Engineer: The target is a SLAP domain-containing protein from Fictibacillus, with this sequence: MQRLVYENSWDKAVADQDRETIEKVFQETCIPGEQETSFSMIRTALNYKGELLVTGVLHNYKQDRFTVEKKQLTYKEEGRTIAESVFTIPQIVLEAETSMPWTFIFPVESIKNEPVLAGGQLDFIN

The binder is a nanobody, numbered sequentially along its chain, that starts as: QVQLVEYGGGSVQAGGYLRLSCVASGSTFSLLDLGWYRQAPGKERELVASIDSDGTTDYADSVKGRFTISRDNAKNTVYLQMNSLKPEDTAVYYCAADQRRGIPRRYWGQGTQVTVSS

Where is the site?

Analyst: It spans helical target residues between S9 and I22, strand residues including R43, L53 and T103, and a loop bearing Y48 and K49. All structures and outcomes here are computed predictions, not measurements.

Engineer: How does the first trial, binder replacement L31→Y, fare?

Analyst: It is predicted to improve binding and becomes the incumbent. This CDR1 leucine only grazes target S9 and A13, whereas tyrosine rests against both, probably because its broad ring covers the helix better.

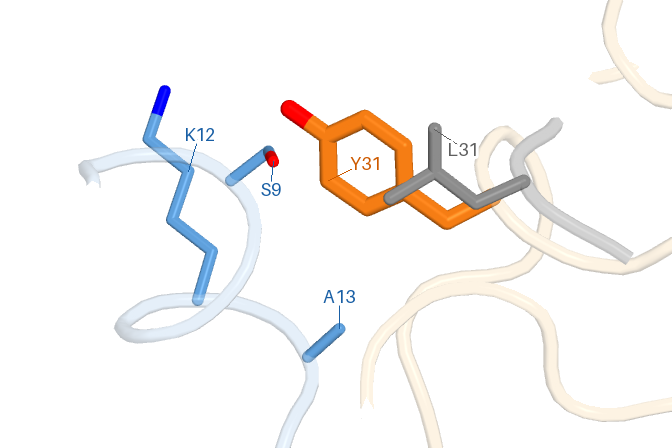
L31→Y, with the old side chain gray, the new one orange, and target S9, K12 and A13 blue. Dashes in these pictures mark polar contacts in a single prediction; the description keeps to bonds found in a majority of the models.

Engineer: What about G102→I in CDR3?

Analyst: It ranks far worse, so glycine stays. Glycine lightly touches target W10, V14, T55 and T103. Isoleucine presses against W10, A13 and V14 and forms a backbone hydrogen bond to T103, but binder R101 loses its hold on target S9. The added bulk may displace the loop.

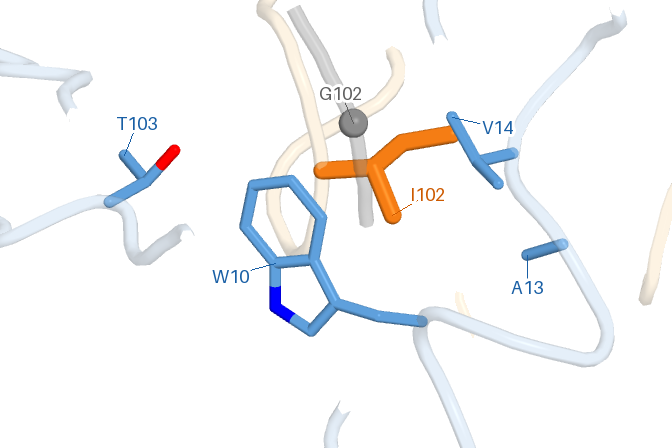
G102→I beside target W10, A13, V14 and T103.

Engineer: And its neighbor, R101→S?

Analyst: The modelled interaction gets weaker, and serine is dropped. Like arginine, it hydrogen-bonds to target S9 and contacts W10, but it no longer reaches A13. Reduced coverage of the helix may be the cost.

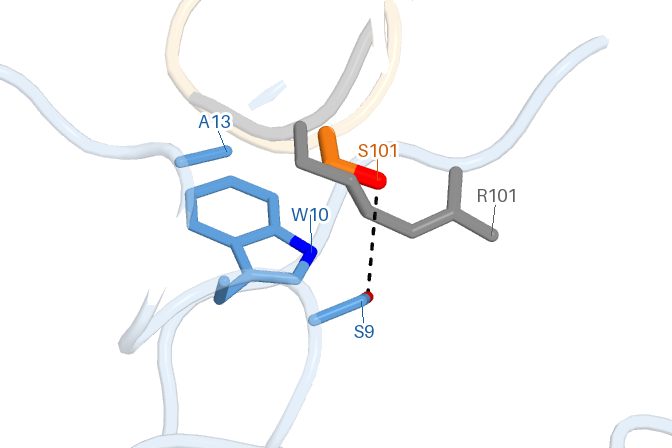
R101→S beside target S9, W10 and A13.

Engineer: What does R101→V do?

Analyst: It ranks better and joins the incumbent. Valine gives up the hydrogen bond to target S9 but keeps contact with S9, W10 and A13. Together with serine's result, this suggests that compact nonpolar packing matters more here than that bond.

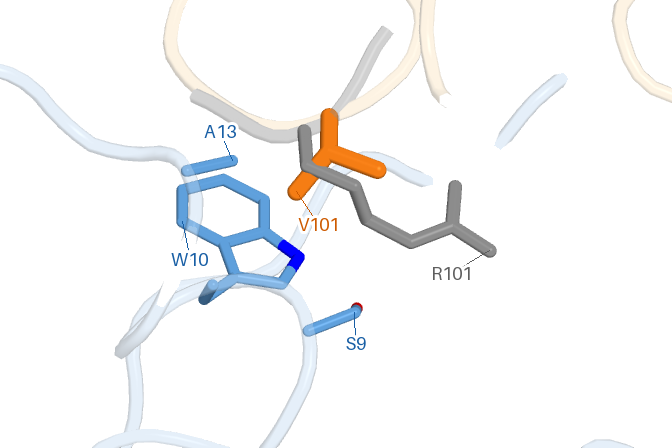
R101→V with target S9, W10 and A13.

Engineer: How about D98→E/R100→K, both in CDR3?

Analyst: The pair is superior by the score, and both carry forward. Aspartate hydrogen-bonds to the backbone of target Y48, while the longer glutamate lies against N47 and Y48. Arginine has no stable contact in the incumbent, and lysine just brushes target L53 and T103. This trial cannot separate their contributions.

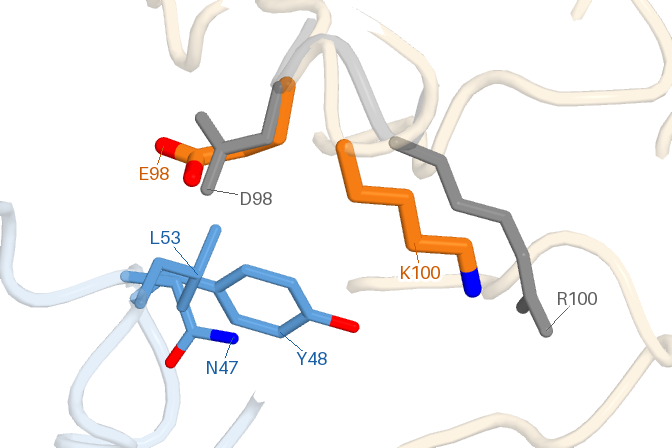
D98→E/R100→K near target N47, Y48 and L53.

Engineer: What happens with D52→Q in CDR2?

Analyst: It ranks about level, so aspartate remains. The salt bridge to target K49 gives way to faint contact with Y48 and K49. Binder T28 gains a hydrogen bond to the backbone of target K12, which might compensate.

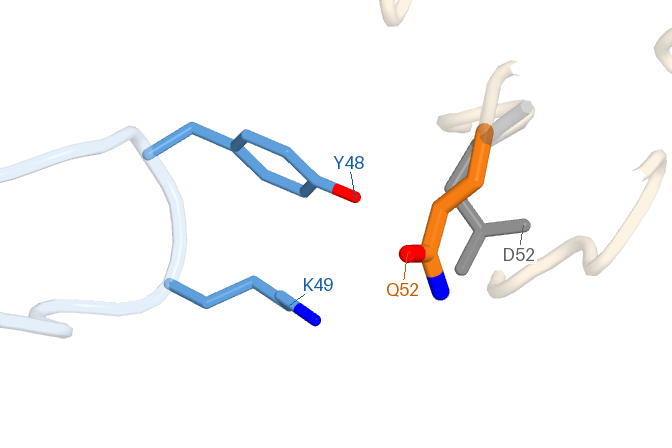
D52→Q beside target Y48 and K49.

Engineer: And D33→S in CDR1?

Analyst: That is predicted to impair binding and is discarded. Aspartate sits against target Y48, which the shorter serine scarcely reaches. Binder E98 gains a hydrogen bond to that tyrosine's backbone, apparently too little to offset the lost packing.

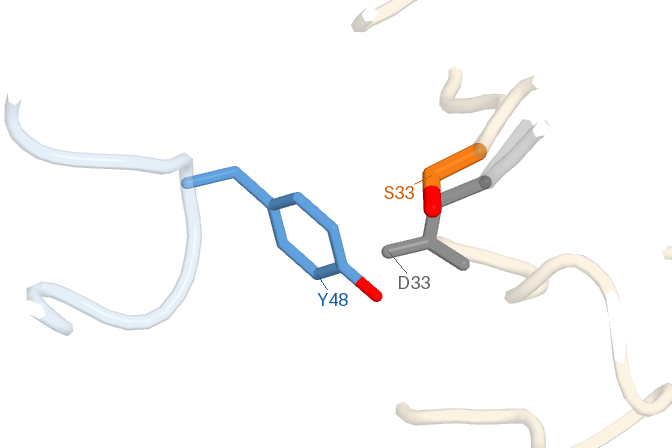
D33→S beside target Y48.

Engineer: What comes of G102→Q?

Analyst: The modelled interaction gets much weaker, and the incumbent stands. Glutamine keeps glycine's backbone hydrogen bond to target T103 and adds contacts with W10, A13 and V14. Extra contact need not mean a better fit, and here it may reflect crowding.

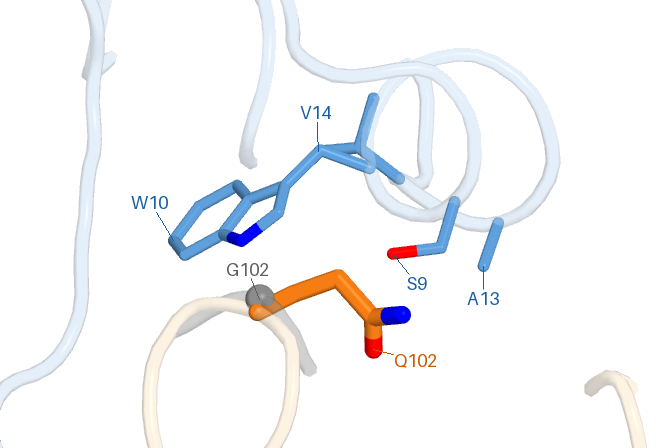
G102→Q among target S9, W10, A13 and V14.

Engineer: How does D33→F/S50→D fare?

Analyst: It is far inferior by the score, and neither is kept. Both original residues lean on target Y48. Phenylalanine contacts Y48 and K49, and the new CDR2 aspartate hydrogen-bonds to Y48, while binder D52 loses its salt bridge to K49. Losing that bridge is tolerated in D52→Q, so the added bulk or charge may matter more, though neither is isolated.

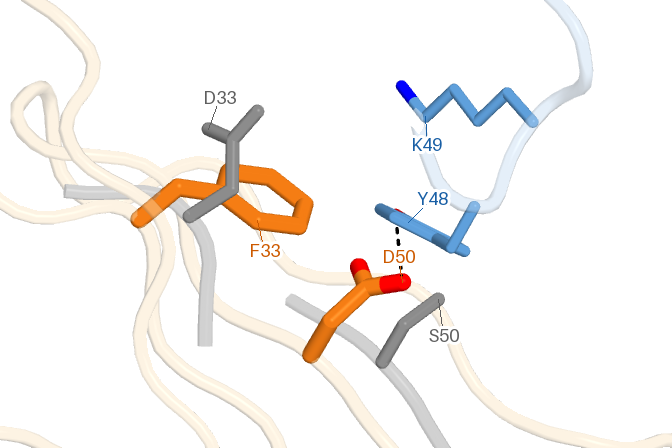
D33→F/S50→D with target Y48 and K49.

Engineer: What about R106→Q in CDR3?

Analyst: It ranks worse, so arginine stays. Arginine only skims target N47 and Y48, and glutamine makes no lasting contact. Such faint contacts do not really explain the result.

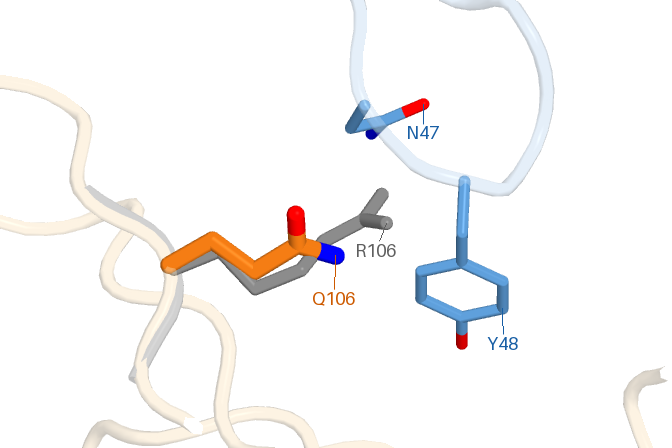
R106→Q near target N47 and Y48.

Engineer: And Y31→S?

Analyst: Serine is predicted to impair binding and is set aside. Tyrosine's contacts with target S9 and A13 vanish, and binder V101 also loses S9. New hydrogen bonds from binder Q1 to target Q17 and binder E98 to the backbone of target Y48 seem not to compensate for the uncovered helix.

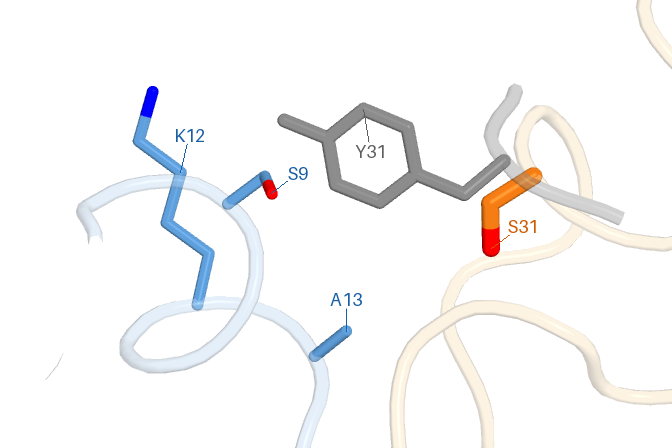
Y31→S near target S9, K12 and A13.

Engineer: What does G102→A do?

Analyst: It ranks far worse and is rejected. Alanine meets target V14, but the backbone hydrogen bond to T103 disappears, and binder D33 loses its packing against target Y48. Even a methyl group appears to disturb the fit.

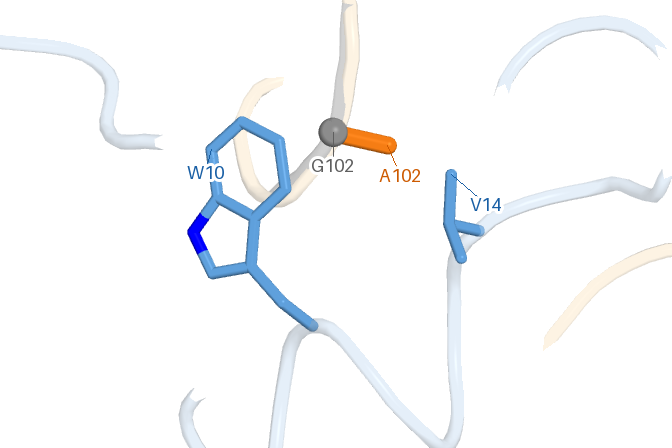
G102→A beside target W10 and V14.

Engineer: And G102→F?

Analyst: By the score it is far inferior, so glycine is retained. Phenylalanine contacts target S9, W10 and A13 and preserves the bond to T103. However, binder V101, I103 and P104 lose their packing against target S9, I42 and T55, respectively. Since small, polar, branched and aromatic replacements all fare badly, the loop probably needs glycine's tiny size or its unusual backbone freedom.

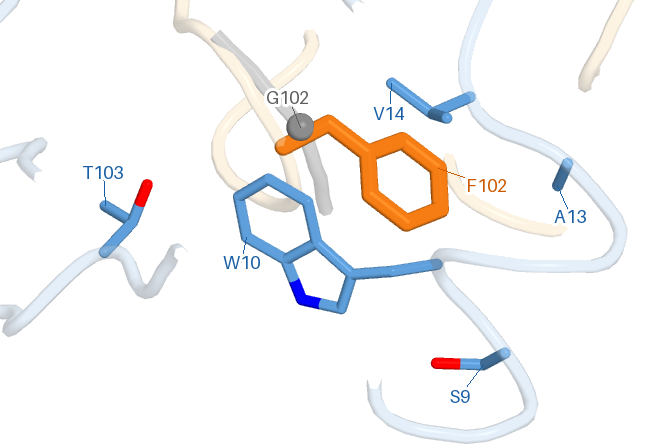
G102→F among target S9, W10, A13, V14 and T103.

Engineer: How about Y31→L/E98→D, which restores two starting residues?

Analyst: The modelled interaction is essentially unchanged, and the incumbent keeps Y31 and E98. Leucine again only grazes target S9 and A13, while aspartate retains Y48 but loses N47. The contacts do not explain the tie, given tyrosine's earlier gain. With binder K100 and V101 present, Y31 and E98 seem dispensable as a pair.

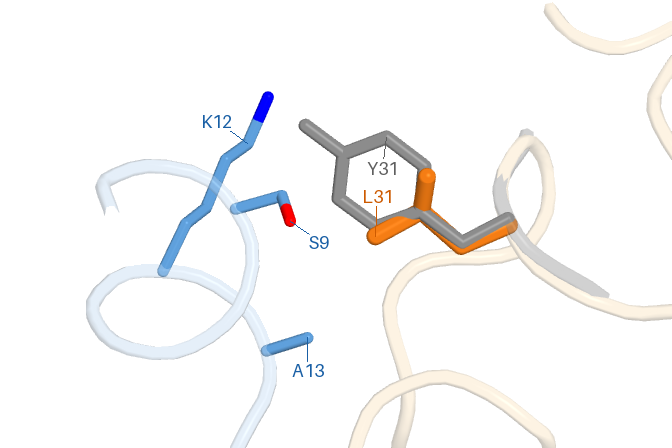
Y31→L beside target S9, K12 and A13.

Engineer: What happens with Y31→L/E98→F?

Analyst: This pair ranks worse and is not adopted. Leucine has the same faint helix contacts, and phenylalanine keeps target N47 but trades Y48 for L53. Only position 98 differs from the preceding trial, which points to phenylalanine, perhaps because it leaves Y48, which both acidic residues engage.

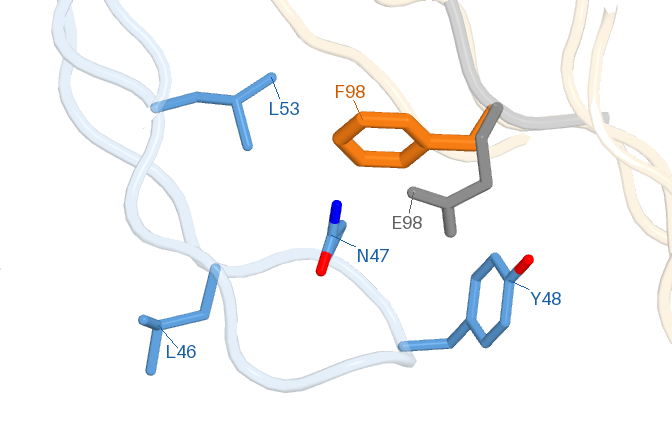
E98→F near target L46, N47, Y48 and L53.

Engineer: Which design is best overall?

Analyst: The one carrying L31→Y/D98→E/R100→K/R101→V. It ranks far better than the start, and its interface is predicted with confidence.

Its sequence is: QVQLVEYGGGSVQAGGYLRLSCVASGSTFSYLDLGWYRQAPGKERELVASIDSDGTTDYADSVKGRFTISRDNAKNTVYLQMNSLKPEDTAVYYCAAEQKVGIPRRYWGQGTQVTVSS

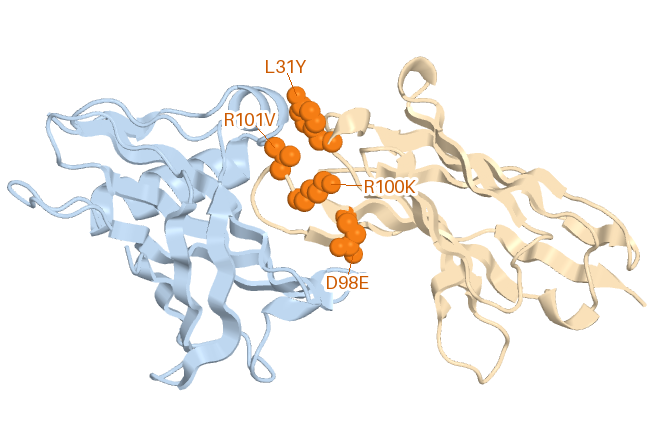
The whole final complex, with the target pale blue, the binder pale orange, and side chains that differ from the start as orange spheres.

Engineer: What does this target want from a binder?

Analyst: The predictions favor an interface centered on CDR3, with compact, nonpolar V101 against the target helix and glycine at 102, its backbone bonded to target T103. Binder I103 lies against target D18, T21, I42 and R43, binder P104 covers target L53 and T55, and binder R105 forms a salt bridge with target D18, although no trial varies those three.

Around that core, they favor tyrosine or leucine at binder position 31, an acidic residue at 98, D33 and S50 beside target Y48, and keeping R106. Binder K100 has no separately established benefit, and the D52 salt bridge appears replaceable. They disfavor serine at 31, 33 or 101, phenylalanine at 98, the F33/D50 combination and, above all, a side chain at 102.